The target was a bacterial dihydrofolate reductase, the enzyme that reduces dihydrofolate to tetrahydrofolate.

Target sequence: MIRSIIVAQSENRAIGINNTLPWHLPADLKRFKAITMGHHMIMGRKTYESIGNPLPGRTSIVVTRNKDLVFAGCTMAHSLAEAFEIAQNNNDSEAFVIGGAELIKEAINSCDKLYLTTIHQNFEGDTFLDALASDWKETEHVVHAPDDKNAYSYSFITYEK

The starting design was a helical minibinder of 88 residues: ETLEEYLKELEEELIKVFKKYMKPKDAKEAIKRIVKIAKYALEFESEEDFIEFIWYNFANGDSKNVEFMKEIISLFKKYYEKLKKALQ

The site on the target took in a loop from N18 to L25, a helix carrying D28, L29, F32 and K33, and a second helix around T47 and S50, followed by L55 and R58. All structures and binding outcomes here came from computation rather than experiment.

## Variant 1: position 69

Relative to the starting design, M to V at position 69 was predicted to favor complex formation. Both side chains sat in the binder's fourth helix against target S50. Binder Y56 also picked up target L21 and binder K70 reached target E49, while binder A59 left target N19. The shorter, less flexible valine may have let its neighbors settle closer. This became the running best.

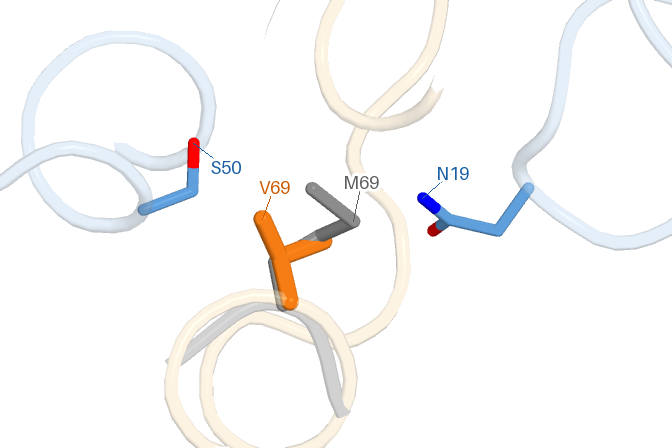
M to V at position 69 near target N19 and S50, with the old side chain gray, the new one orange and target residues blue. In every panel, a dashed line is a polar contact in that particular model; the text goes by what most predictions agree on, which may be fewer bonds.

## Variant 2: positions 40 and 56

Next came Y to D at position 40 and Y to I at position 56, and predicted affinity held about level. In the binder's second helix, D40 hydrogen-bonded to target H24 but lost the tyrosine's contact with target K149. In the third helix, I56 kept target L29 and F32 while giving up L21 and the hydrogen bond to D28. That bond seemed dispensable here, although the other change could have compensated. Neither was kept.

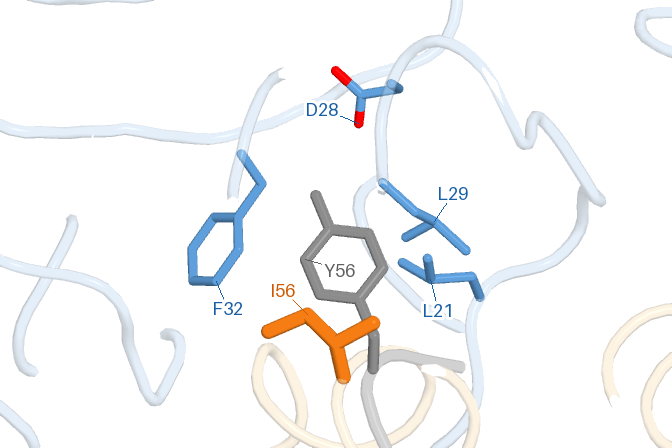
Y to I at position 56, with target L21, D28, L29 and F32.

## Variant 3: positions 56, 64, 68 and 70

The thing to know about Y to F at position 56, K to Y at position 64, F to I at position 68 and K to D at position 70 is that together they greatly weakened the predicted interaction. No reliable binding arrangement emerged, so there were no new contacts to read. Binder F56 could not hydrogen-bond to target D28, but neither could the tolerated isoleucine. Binder K64, in a loop, had only grazed target K46, and F68 had rested on target N19. Aspartate at 70 might have repelled target E49, but no single cause could be separated out. The set was dropped.

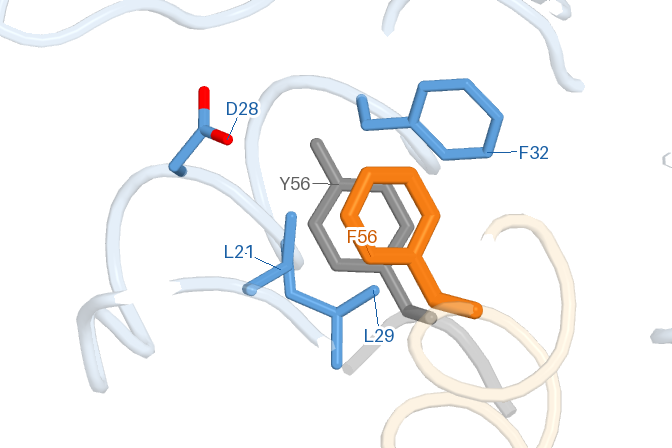
Y to F at position 56, with target L21, D28, L29 and F32.

## Variant 4: position 52

With E to D at position 52 installed, the design was expected to be a far poorer binder, and it could no longer be placed convincingly on the target. From the third helix, the glutamate had lain against target K33 and L55 and formed a salt bridge with target R58. Aspartate has the same charge but is one methylene shorter, so reach was probably what mattered. E52 stayed.

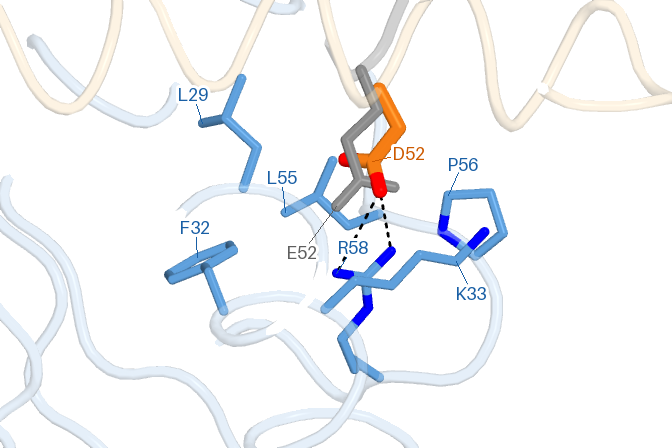
E to D at position 52, with target L29, F32, K33, L55, P56 and R58.

## Variant 5: positions 33 and 49

For R to N at position 33 with D to F at position 49, computed binding went down. Binder R33, in the second helix, had hydrogen-bonded to target T20 and the L21 backbone and leaned on P22. Asparagine instead bonded to the P22 backbone. In the third helix, F49 traded a salt bridge with target K33 for packing against target P26, L29 and K30. The binder shifted, and the new hydrophobic contact apparently did not repay the lost polar ones. Both changes were discarded.

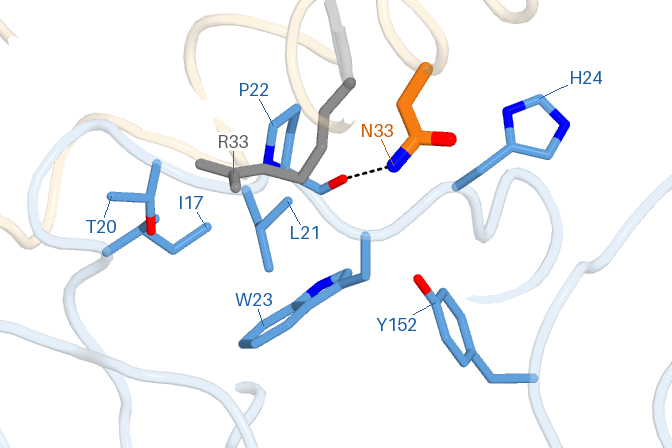
R to N at position 33, with target I17, T20 through H24, and Y152.

## Variant 6: positions 33 and 62

Relative to the running best, R to Y at position 33 plus D to K at position 62 seemed to disfavor the modelled complex. Binder Y33 lay against target H24 without the arginine's hydrogen bonds, and the loop residue at 62 moved from target A101 to I15. The binder shifted again, and its Y56 and N57 both lost target L21. Two setbacks involving R33 suggested that it helped anchor this target loop, though it was never changed alone. The pair was not kept.

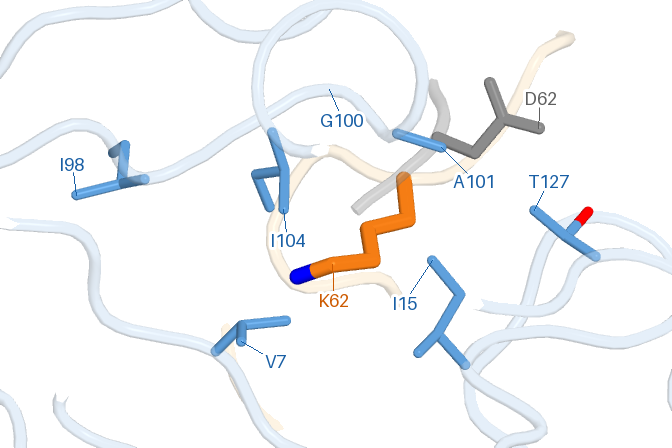
D to K at position 62, with target V7, I15, I98, G100, A101, I104 and T127.

## Variant 7: position 70

The next change was K to N at position 70, and predicted affinity stayed about the same. The lysine in the fourth helix had rested on target E49, whereas asparagine only brushed E49, S50 and I51. A positive charge there evidently added little, perhaps because exposed charges are well screened by water. The running best stood.

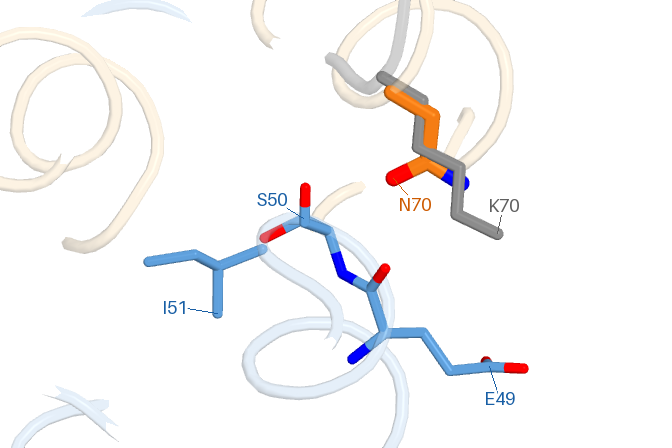
K to N at position 70, with target E49, S50 and I51.

## Variant 8: positions 40 and 64

Taken together, Y to E at position 40 and K to R at position 64 left the predicted interaction essentially alone. Like the earlier aspartate, binder E40 hydrogen-bonded to target H24 and lost K149. Where lysine had hardly reached the target, binder R64 made a salt bridge with target D126 and used its backbone to bond to target N19. Binder D62, meanwhile, slipped off target A101. The extra polar contacts brought no net benefit, and neither change was retained.

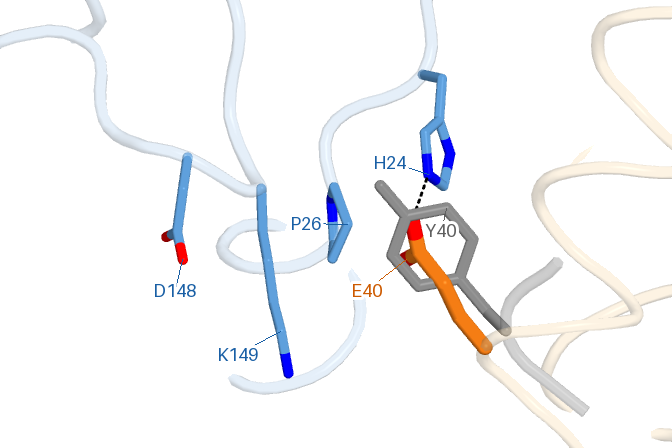
Y to E at position 40, with target H24, P26, D148 and K149.

## Variant 9: positions 26, 52, 56 and 61

Carrying D to W at position 26, E to R at position 52, Y to F at position 56 and G to K at position 61, the design was predicted to bind far less well. The modelled complex was too uncertain to interpret. Charge reversal at 52 was a plausible cause, since the glutamate had paired with target R58. But F56 also lacked the hydroxyl that had bonded to target D28, and bulk was added at binder D26, in the second helix by target N18, and at the loop residue G61, near target G100. All four were dropped.

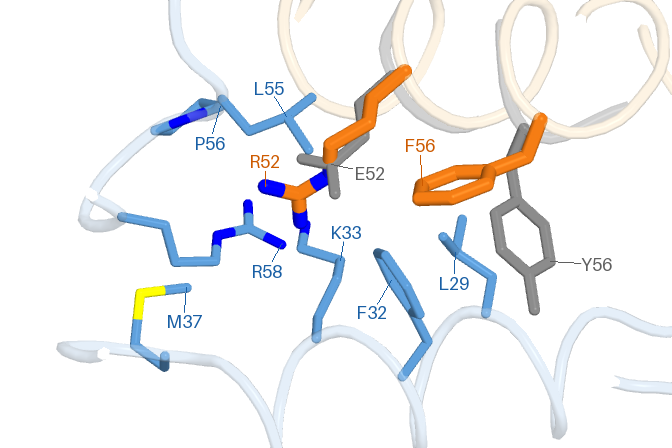
E to R at position 52 and Y to F at position 56, laid onto the earlier design's pose, with target L29, F32, K33, M37, L55, P56 and R58.

## Variant 10: positions 43 and 57

With E to R at position 43 and N to K at position 57, computed binding fell steeply, leaving no trustworthy complex. Binder E43, in the second helix, had formed a salt bridge with target K149, which arginine would tend to repel. Binder N57, in the third, had made a backbone-to-backbone hydrogen bond with target L21. Lysine could in principle keep that bond, but its charge may have fitted poorly there. The effects could not be separated, and neither change was kept.

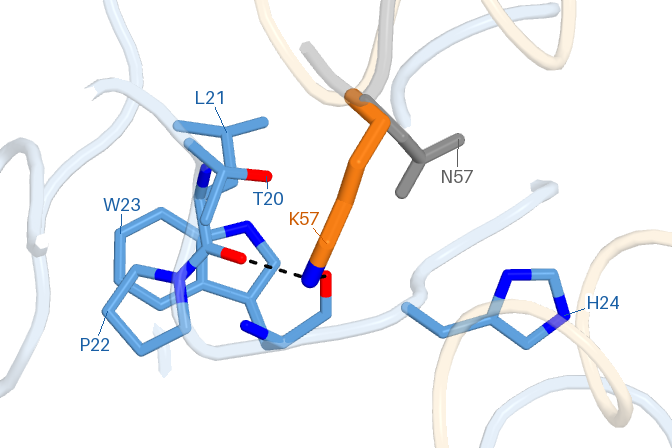
N to K at position 57, with target T20, L21, P22, W23 and H24.

## Variant 11: positions 52, 53, 56 and 58

Against the running best, E to D at position 52, F to M at position 53, Y to F at position 56 and F to K at position 58 were predicted to strongly disfavor complex formation. Again no dependable arrangement was found. All four lay in the third helix, where binder F53 had covered target H24, P26 and L29, and F58 had touched target T20. Shortening E52 had already caused such a collapse alone, so this discarded variant said little about the other three.

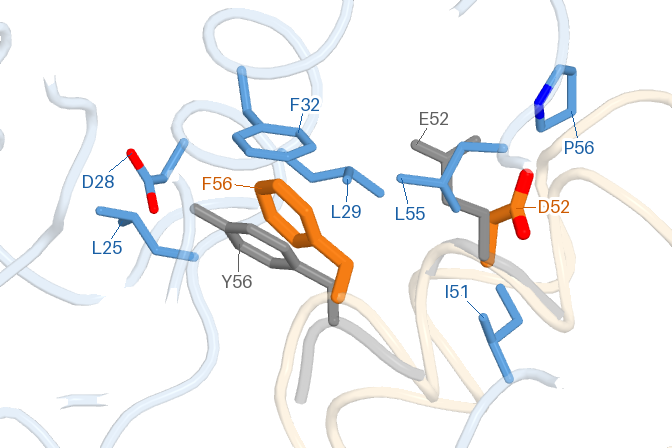
Y to F at position 56 and E to D at position 52, laid onto the earlier design's pose, with target L25, D28, L29, F32, I51, L55 and P56.

## Variant 12: positions 18 and 63

Then came F to Y at position 18 and S to V at position 63, and predicted affinity improved. Binder position 18, in the first helix, made no consistent target contact either way. In the loop, serine had only skimmed target N19 and K46, whereas valine nestled against K46, T47 and S50. Binder N60 and K64 also gained hydrogen bonds to the target's A8 backbone and T127, respectively. Filling a loose spot with a small hydrophobic group was the likelier explanation, though it was not tested alone. Both changes entered the running best.

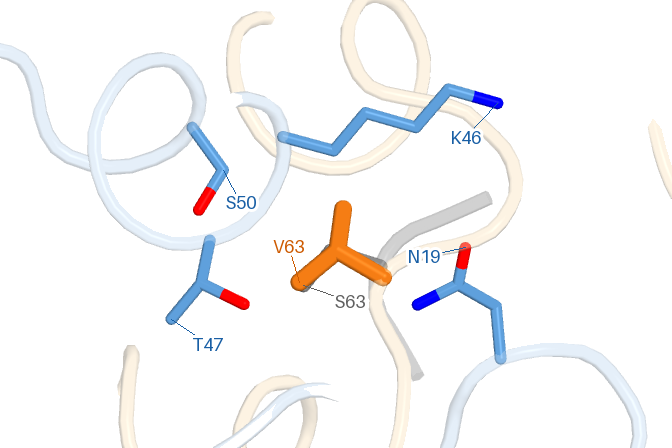
S to V at position 63, with target N19, K46, T47 and S50.

## Variant 13: positions 55, 57, 60 and 70

The net effect of W to Y at position 55, N to I at position 57, N to K at position 60 and K to R at position 70 was to leave the predicted interaction much as it was. In the third helix, binder Y55 kept target I51 and L55 but swapped a hydrogen bond to S50 for one to the N53 backbone. Binder I57 preserved the backbone bond to target L21. In the loop, K60 exchanged bonds to the target's A8 and I15 backbones for a salt bridge with D28, while R70 bonded to the target's E49 backbone. Gains and losses seemingly balanced, and nothing was carried forward.

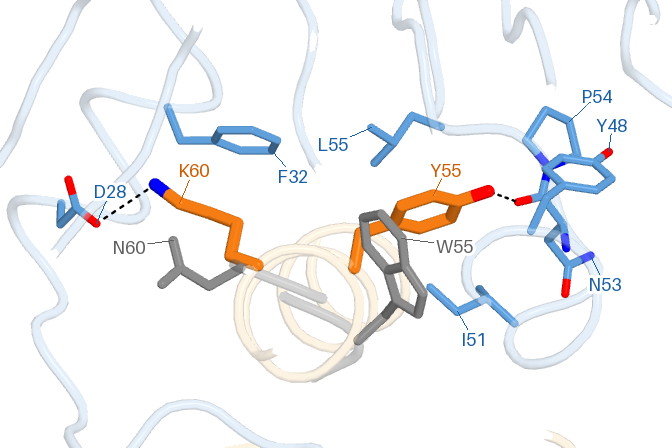
W to Y at position 55 and N to K at position 60, with target D28, F32, Y48, I51, N53, P54 and L55.

## Variant 14: positions 59, 64, 66 and 70

With A to R at position 59, K to M at position 64, V to T at position 66 and K to Q at position 70 in place, the design was expected to be an inferior binder. Where alanine had made little contact, the loop residue R59 hydrogen-bonded to the target's I6 and I98 backbones. However, binder M64 lost the bonds to target N19 and T127, N60 left target A8, and V63 left target K46. In the fourth helix, T66 kept target K46 and E49, and Q70 bonded to the target's S50 backbone. Burying an arginine may have unsettled the loop, though that was not isolated. The set was dropped.

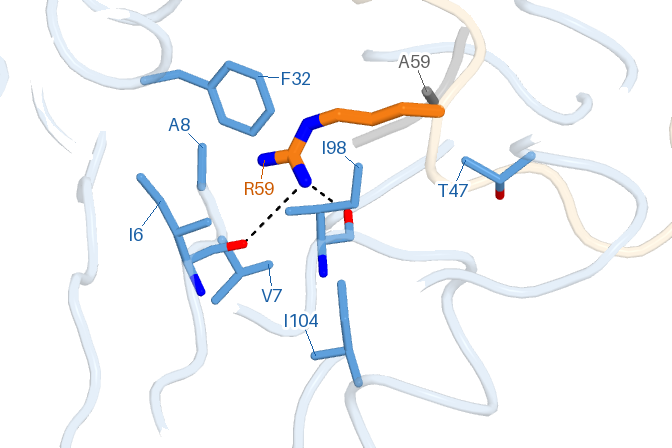
A to R at position 59, with target I6, V7, A8, F32, T47, I98 and I104.

## Variant 15: positions 36, 37, 53 and 58

For K to L at position 36, I to N at position 37, F to V at position 53 and F to I at position 58, computed binding increased. Binder positions 36 and 37, in the second helix, still met target H24, and V53 still met target L29. Binder I58 gave up packing on target T20 and took over from N57 the backbone bond to target L21. Binder E52 added a salt bridge with target K33, which binder F44 now touched too. Trimming two aromatic rings may have improved the seating, but the contacts singled out no one change. All four were kept.

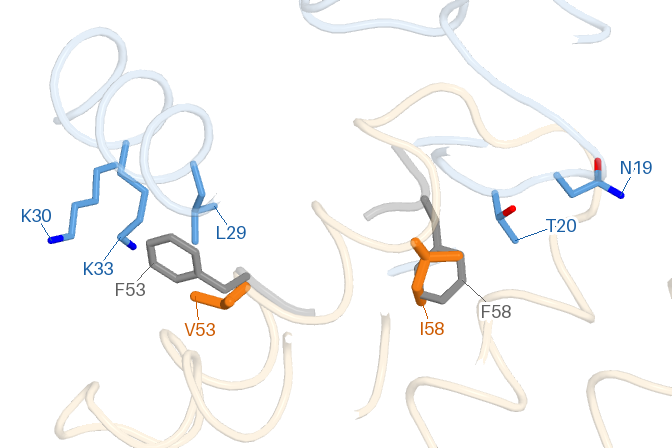
F to V at position 53 and F to I at position 58, with target N19, T20, L29, K30 and K33.

## What the predictions favor

Variant 15 was the overall best, with a confidently modelled interface and far better predicted binding than the start. It combined the changes from variants 1, 12 and 15.

Final sequence: ETLEEYLKELEEELIKVYKKYMKPKDAKEAIKRIVLNAKYALEFESEEDFIEVIWYNIANGDVKNVEFVKEIISLFKKYYEKLKKALQ

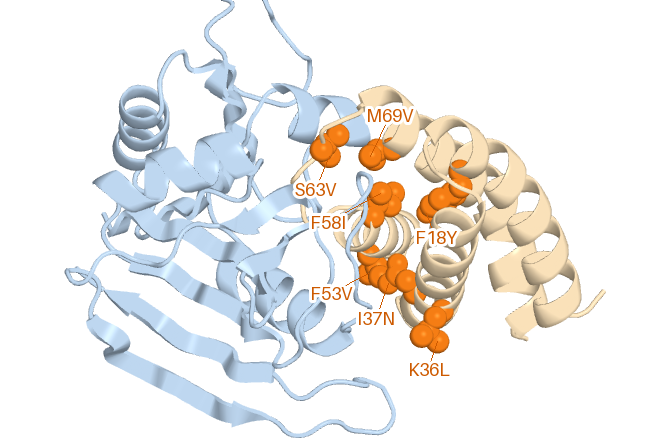
The whole final complex, with the target pale blue, the binder pale orange and side chains that differ from the start as orange spheres.

The clearest preference was for glutamate at binder position 52, long enough to bridge target R58 and K33. Beside it, the predictions favored an aromatic residue at 55 against target I51 and L55, a sizeable hydrophobic group at 56 against target L29 and F32, and a backbone hydrogen bond from 57 or 58 to target L21. Compact hydrophobic side chains suited binder position 69, by target S50, and probably 63, 53 and 58 as well. Binder positions 40 and 70 accepted several polar alternatives.

The predictions argued most firmly against shortening E52. With less certainty, since the changes came in groups, they disfavored replacing binder R33, losing the acids at 43 and 49 that faced target lysines, and introducing positive charge at 57, 59, 61 or 62. Phenylalanine at 56 appeared only in much poorer variants, but never alone. Overall, the modelled target rewarded snug packing and well-placed charges more reliably than additional hydrogen bonds.